# Nanobody replacements against Bypass of forespore C C-terminal domain-containing protein

The target is Bypass of forespore C C-terminal domain-containing protein, from Lachnospiraceae.

Target sequence: MKFFKEPKQFEEEEWEHLVIGYFHGKAIVKDENGHLFFLKCEEAAAPIGTVLPKGLAEPIGKLSSKEQEQIEEIYGA

Starting nanobody, numbered sequentially along the chain: EVQLVESGGGVVQPGGSLRLSCVASRITVSKAIMAWYRQTPGNQRDWLATITKIGILYYADSVKGRFTVSRDNAKNTVYLQMNSLRPEDTALYYCRDLLGDYWGQGTLVTVSS

The predicted pose of the binder on its target:
């Protein structure tokens, strides 16, 4: 029998969306596969290293091609 | 396997300075997003500073103006320069590769009169 370390945070840890930086009023988030997402918010609301629930941040594919390229240059694998 | 090795921790008086190093192997720091964290007993690791692939720097408010993150790509090393140290900066300090999700073992900093 296994205990989850933090049961009330179980889904957040298993579905890691990790804040890794910022870009023009957006937090930049990665998933476990390195896919990039964004969330419009102030930096104080989403410090780097914050784990977010899946579904809160949007795929960067919804941004303009120019923004996607700039974000990938900074944060892409 | 990726290794991150921190060093430079020690005992220092309030108001003093230390420079921490994080030497990386099996990753290239210039192609990584590198961060520094610290941890006190019984608490979560707190984010302090980040340097992105292109050199953009971020700092937690608690260390802005006192701590500086930098890197030396030729040595594959990330640094944390800590100035104006306070007793509350006493902690185990870690470097982290945010993209690969790797951590170092930590280096202990004690700020004590």

All structures and effects on binding described here are computed rather than measured.

## CDR2 and CDR3 against the target's helix and strands

Once K53F is in the binder's sequence, affinity is predicted to be much lower. In the starting design, Lys53 of CDR2 lies against the target's helical residues Ile74 and Tyr75 and hydrogen-bonds to the backbone of Gly76. Phenylalanine cannot donate that bond, and its rigid ring may fit poorly, although the mutant yields no reliable bound structure in which to check. The starting design remains the incumbent, the best design so far.

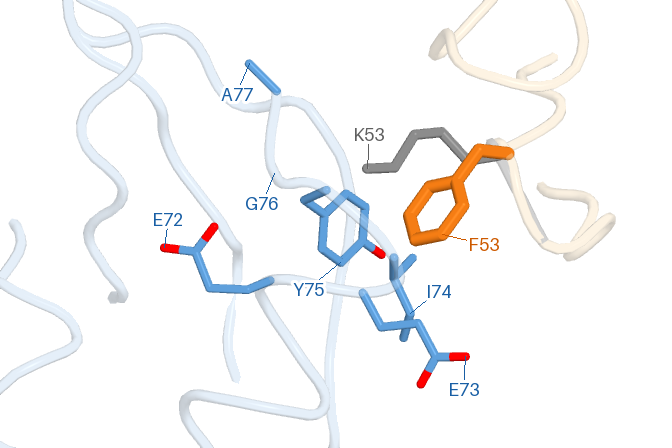
K53F laid onto the earlier design's pose near target Ile74, Tyr75 and Gly76, with the old side chain gray, the new one orange and target residues blue. Only one of the repeated predictions is pictured each time, with dashes for its possible hydrogen bonds; a bond that most other predictions lack is treated as absent in the text.

According to the prediction, the L98M mutant binds far better than the incumbent. Leu98 in CDR3 contacts only target Ile20, whereas Met98 also reaches Leu18 and Ile48. The longer, unbranched side chain probably spreads more easily across this hydrophobic patch. Binder Thr50 meanwhile loses its packing against target Ile48. L98M is carried forward.

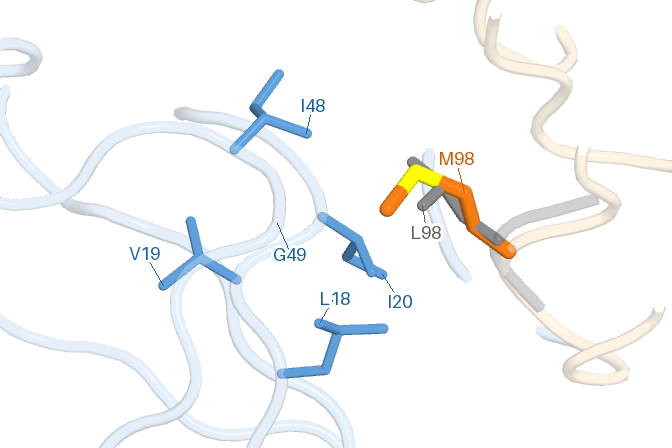
L98M beside target Leu18, Ile20 and Ile48.

If the binder acquires I54K, the complex is expected to be much less stable. Ile54 in CDR2 rests on target Glu73 and Ile74, and lysine keeps those contacts while adding a salt bridge to Glu73. An exposed ion pair often gains little, because water solvates the charges well. Here it may fail to compensate for losing isoleucine's compact hydrophobic surface.

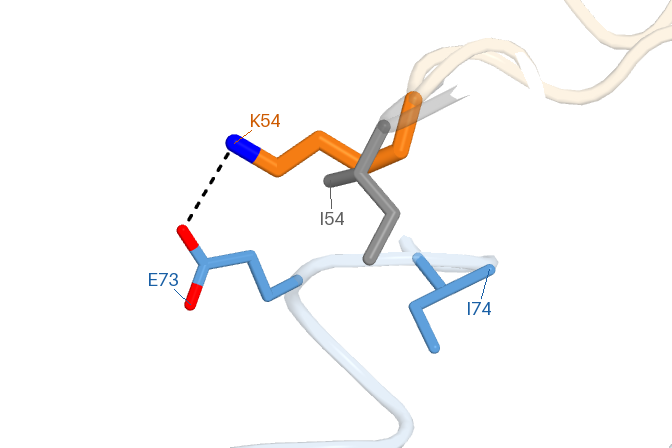
I54K beside target Glu73 and Ile74.

For D101F, the prediction is weaker binding than the incumbent's. Asp101 in CDR3 forms a salt bridge with target Lys30, while Phe101 lies against target Phe10, Trp15, Leu18 and Lys30. The binder shifts, bringing its Leu99 onto target Lys30 and its Trp103 onto target Phe10, but separating its Met98 from target Ile48. The added contacts may come at the expense of a better original fit.

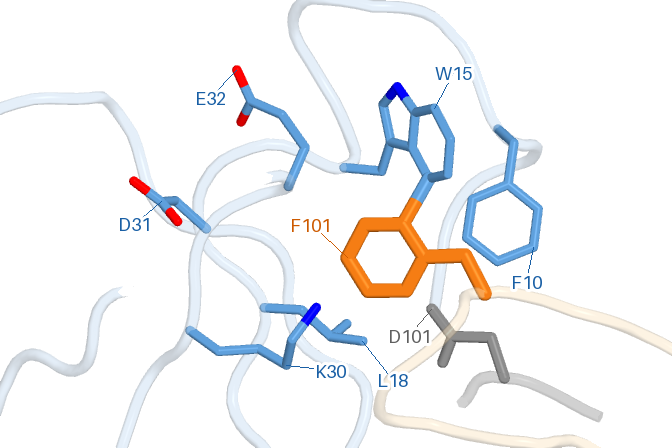
D101F among target Phe10, Trp15, Leu18 and Lys30.

## CDR2 and CDR1 around target Ile48, Ile74 and Tyr75

The complex with the binder bearing I56M is predicted to be far looser than the incumbent's. Either side chain at this CDR2 position touches target Ile74, so the visible differences lie elsewhere. Binder Ile54 loses contact with target Glu73, binder Tyr58 with target Gly21, and binder Asp101 approaches the similarly charged target Glu16. Isoleucine's shape may help to seat the whole loop.

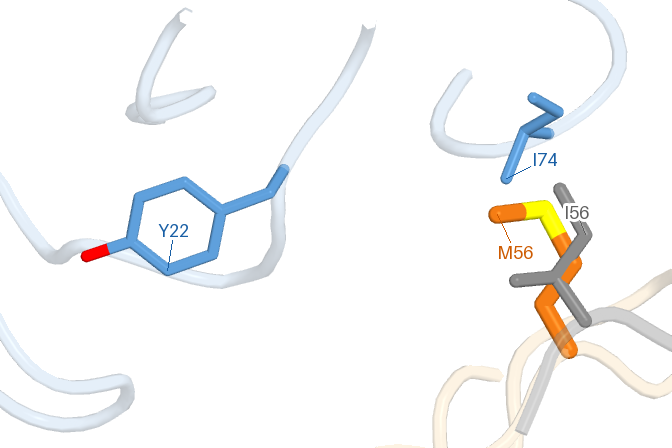
I56M with target Tyr22 and Ile74.

With T50V in the sequence, computed affinity falls sharply. Thr50 in CDR2 only grazes target Ile20 and Ile48. Valine makes fuller contact with Ile48, while binder Ile54 parts from target Glu73. Since valine is nearly the same size, with a methyl in place of the hydroxyl, that hydroxyl may matter, but the contacts do not explain so large a loss.

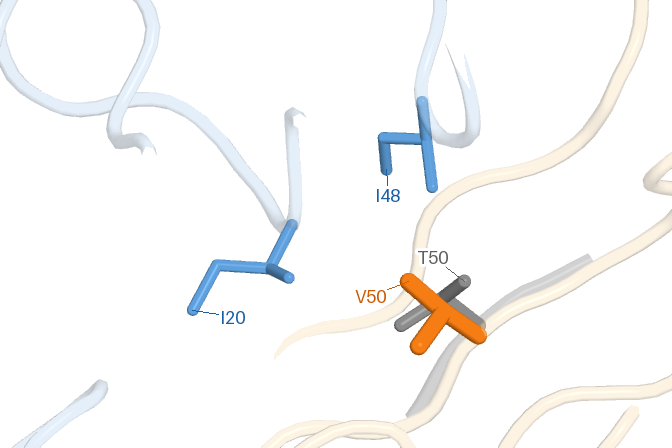
T50V near target Ile20 and Ile48.

The prediction has the T52H mutant binding far worse than the incumbent. Thr52 in CDR2 sits against target Ile74 and Tyr75, and with histidine there the binder cannot be placed with confidence. A plausible reading is that the loop approaches the helix too closely to accommodate an imidazole ring.

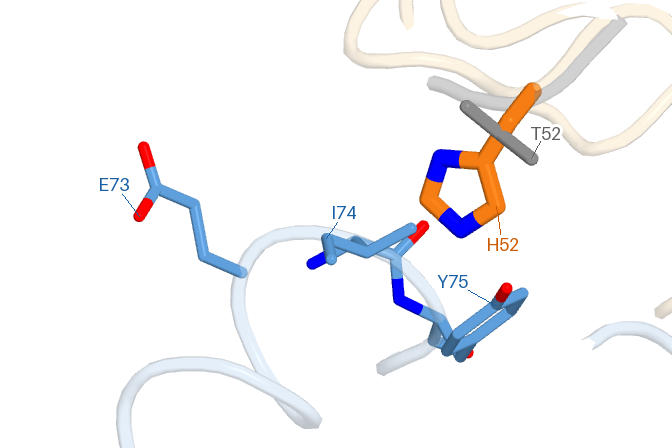
T52H laid onto the earlier design's pose, beside target Glu73, Ile74 and Tyr75.

Assuming the binder acquires I33L, the modelled complex is more stable. Ile33 in CDR1 touches target Tyr75, and Leu33 keeps that contact while also reaching target Ile20. Leucine has the same volume but branches one carbon farther from the backbone, which probably lets it fill the space between these residues. I33L joins L98M in the incumbent.

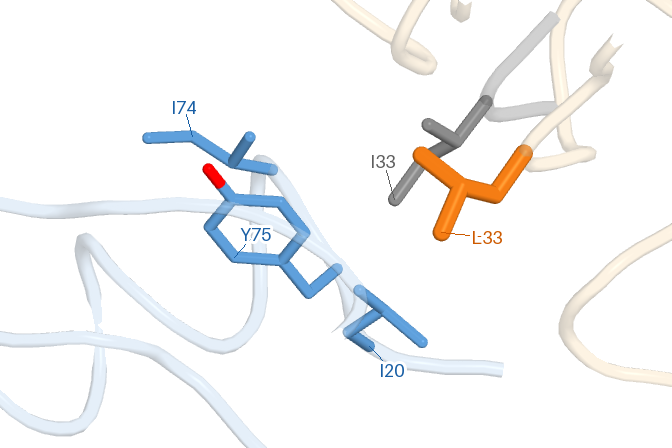
I33L with target Ile20, Ile74 and Tyr75.

For I56L, the computed result is weakened binding relative to the new incumbent. Leucine preserves this CDR2 position's contact with target Ile74, but binder Tyr58 comes away from target Gly21, just as it does with methionine. The shared loss suggests that branching close to the backbone helps to position neighbouring residues. The same isoleucine-to-leucine replacement can thus have opposite effects at different sites.

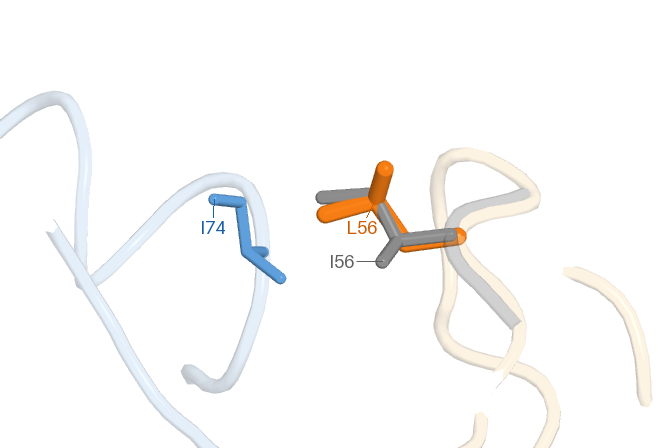
I56L beside target Ile74.

The complex formed with the Y58F mutant is expected to be looser than the incumbent's. Tyr58 in CDR2 lies against target Gly21, Tyr22 and Ile48, and hydrogen-bonds to the Tyr22 backbone and to Tyr75. Phenylalanine still touches Tyr22 and Ile48 but loses the hydrogen bonds and the Gly21 contact. Because only the hydroxyl is removed, this comparison points fairly directly to its value.

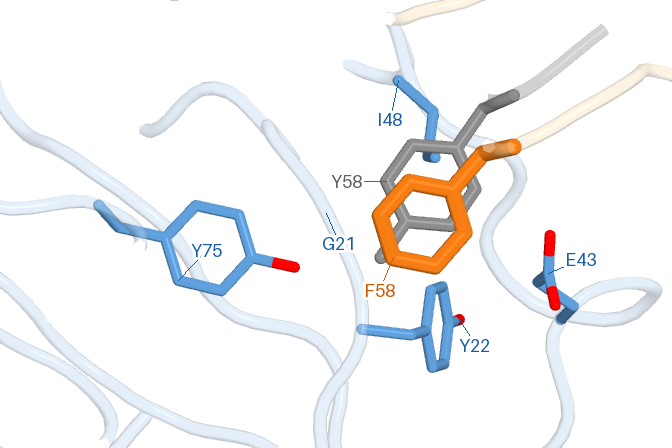
Y58F among target Gly21, Tyr22, Ile48 and Tyr75.

## CDR3 near target Lys30 and Leu18

Once D101N is in the sequence, predicted affinity is about unchanged. The neutral amide gives up the salt bridge between binder Asp101 and target Lys30 and finds no lasting contact of its own. That bridge therefore seems to contribute little, and its loss alone is unlikely to explain the D101F result. The incumbent keeps Asp101.

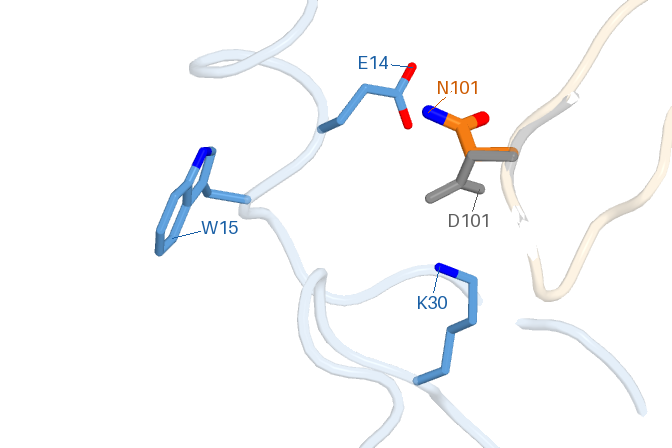
D101N near target Glu14, Trp15 and Lys30.

According to the prediction, the L99N mutant binds about as well as the incumbent. Leu99 in CDR3 merely brushes target Ile20, Lys30 and the chain's end, Tyr75 to Ala77. Asparagine hydrogen-bonds to the Tyr75 backbone and touches Ala77, but binder Met98 loses target Ile48. Gain and loss may cancel, and the replacement is not kept.

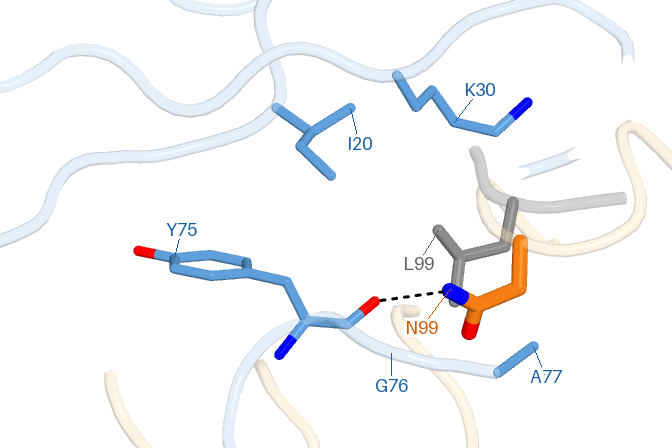
L99N with target Ile20, Lys30, Tyr75, Gly76 and Ala77.

If the binder takes on R96I, the complex is expected to be roughly as stable as before. Arg96, at the base of CDR3, scarcely reaches target Leu18. In the mutant the binder settles differently, with its Ile96 and Trp103 against target Phe10. As with D101F, reaching Phe10 brings no net benefit, and Arg96 stays.

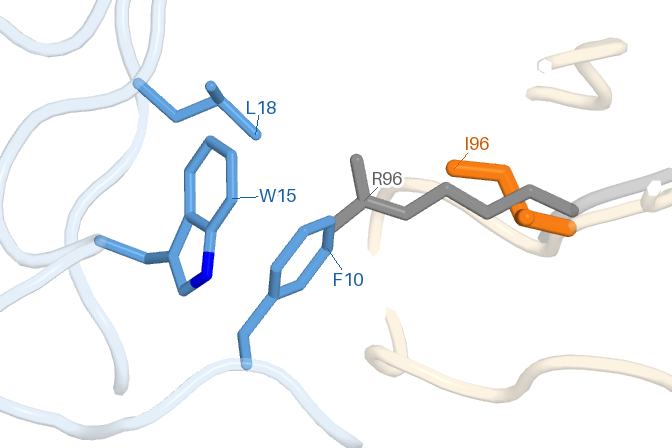
R96I near target Phe10, Trp15 and Leu18.

## The surroundings of target Ile74 and Tyr75

For Y58V, the prediction is greatly weakened binding relative to the incumbent. No dependable bound arrangement emerges, so the mutant's contacts are unknown. Valine has neither ring nor hydroxyl, and is presumably too short to span target Gly21, Tyr22, Ile48 and Tyr75 as the CDR2 tyrosine does.

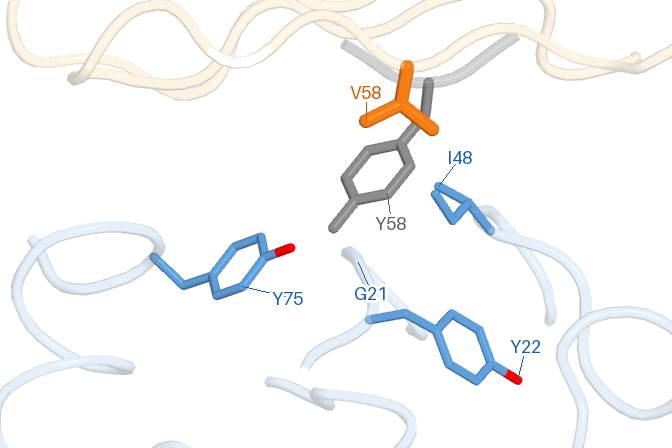
Y58V with target Gly21, Tyr22, Ile48 and Tyr75.

The complex with the binder bearing L33F is predicted to be far looser than the incumbent's. Leu33 in CDR1 fits against target Ile20 and Tyr75, whereas the phenylalanine mutant has no convincing placement on the target. Taken with I33L, this suggests a space that suits leucine's reach but is too tight for an aromatic ring.

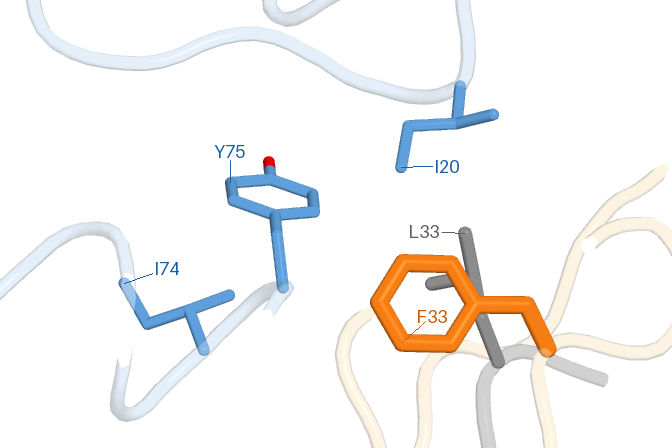
L33F beside target Ile20, Ile74 and Tyr75.

With L99W in the sequence, modelled affinity is much lower. Where Leu99 of CDR3 only skims the surface, tryptophan lies against target Lys30, Gly34, Leu36 and Tyr75 to Ala77, and hydrogen-bonds to the Tyr75 backbone. These added contacts do not account for the decline. The large ring may strain CDR3 or crowd the end of the target chain.

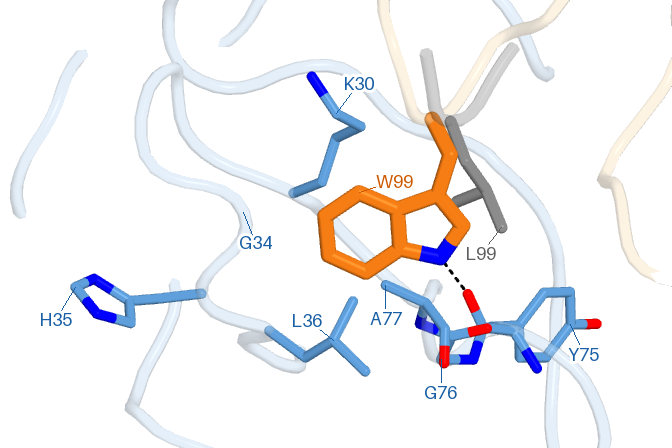
L99W among target Lys30, Gly34, Leu36, Tyr75, Gly76 and Ala77.

The Y58E mutant is predicted to bind worse than the incumbent. Glutamate retains the CDR2 tyrosine's contact with target Ile48 and a hydrogen bond to Tyr75, but loses Gly21 and Tyr22, including the backbone bond. Binder Lys53 also comes off target Ile74. The surviving polar link may be why glutamate costs less than valine.

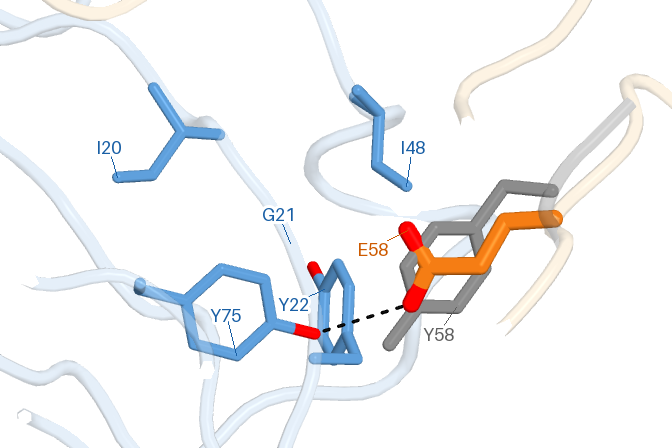
Y58E near target Gly21, Tyr22, Ile48 and Tyr75.

Assuming the binder acquires I54T, the computed complex is much less stable. Threonine touches target Glu73 and Ile74 just as isoleucine does, so the contacts alone offer no explanation. Both threonine and lysine make this CDR2 position more polar, which suggests that hydrophobic cover over the helix is what counts.

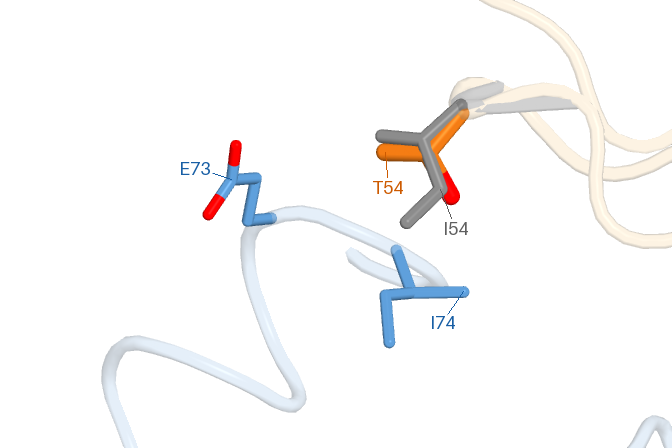
I54T beside target Glu73 and Ile74.

For L99Y, predicted binding is far weaker than the incumbent's. Unlike the loosely engaged CDR3 leucine, tyrosine presses against target Tyr75, Gly76 and Ala77 and hydrogen-bonds to the backbones of Tyr75 and Gly76. However, binder Lys53 loses a hydrogen bond to the target's Glu72 backbone, and binder Ile54 loses target Glu73. As with tryptophan, bulk seems to be the problem, here perhaps by unsettling CDR2.

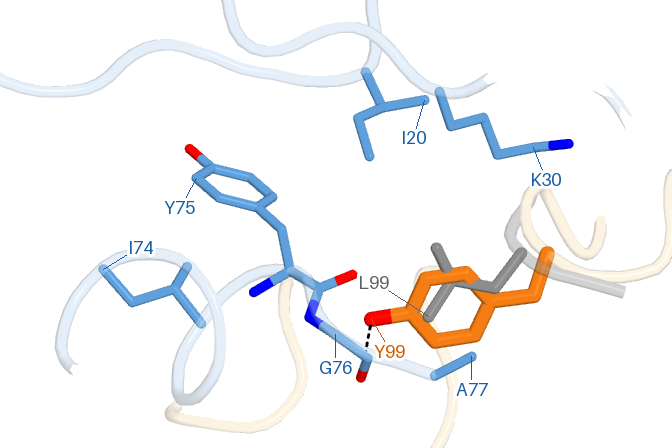
L99Y with target Ile74, Tyr75, Gly76 and Ala77.

## The interface as a whole

The best design is I33L/L98M. It is predicted to bind far better than the starting nanobody, and its interface is modelled with confidence.

Final sequence: EVQLVESGGGVVQPGGSLRLSCVASRITVSKALMAWYRQTPGNQRDWLATITKIGILYYADSVKGRFTVSRDNAKNTVYLQMNSLRPEDTALYYCRDMLGDYWGQGTLVTVSS

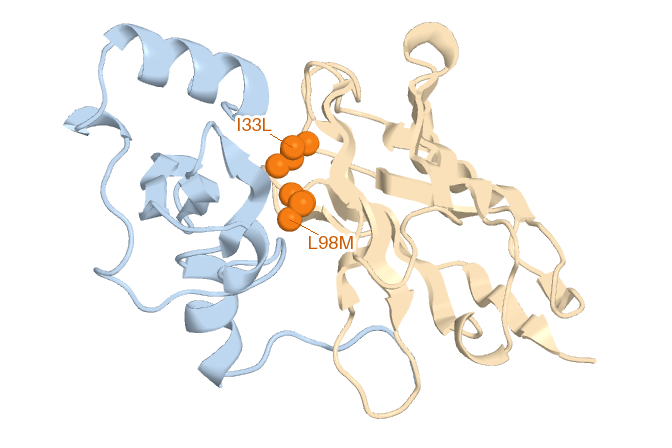
The whole final complex, with the target pale blue, the binder pale orange and the I33L/L98M side chains as orange spheres.

The predictions favor a binder that covers target Ile20, Ile48, Ile74 and Tyr75 with closely fitted, mostly hydrophobic side chains. They prefer flexible methionine at binder position 98, against target Ile20 and Ile48, and leucine at 33, between target Ile20 and Tyr75. Framework Trp47, never varied, also contacts target Ile48.

In CDR2, they favor tyrosine at 58 for both its ring and its hydroxyl, and isoleucine at 54 and 56 against the target's helix. Small Thr52 and backbone-bonding Lys53 are also worth keeping, as is Thr50, for less clear reasons. Binder positions 96, 99 and 101 tolerate some change, though none tried improves predicted binding.

The predictions argue against rings at binder positions 33, 52, 53, 99 and 101, polar residues at 54, and even conservative replacements at 56. On this target, an extra contact or salt bridge appears to be worth little if it sacrifices the existing hydrophobic fit or disturbs CDR2.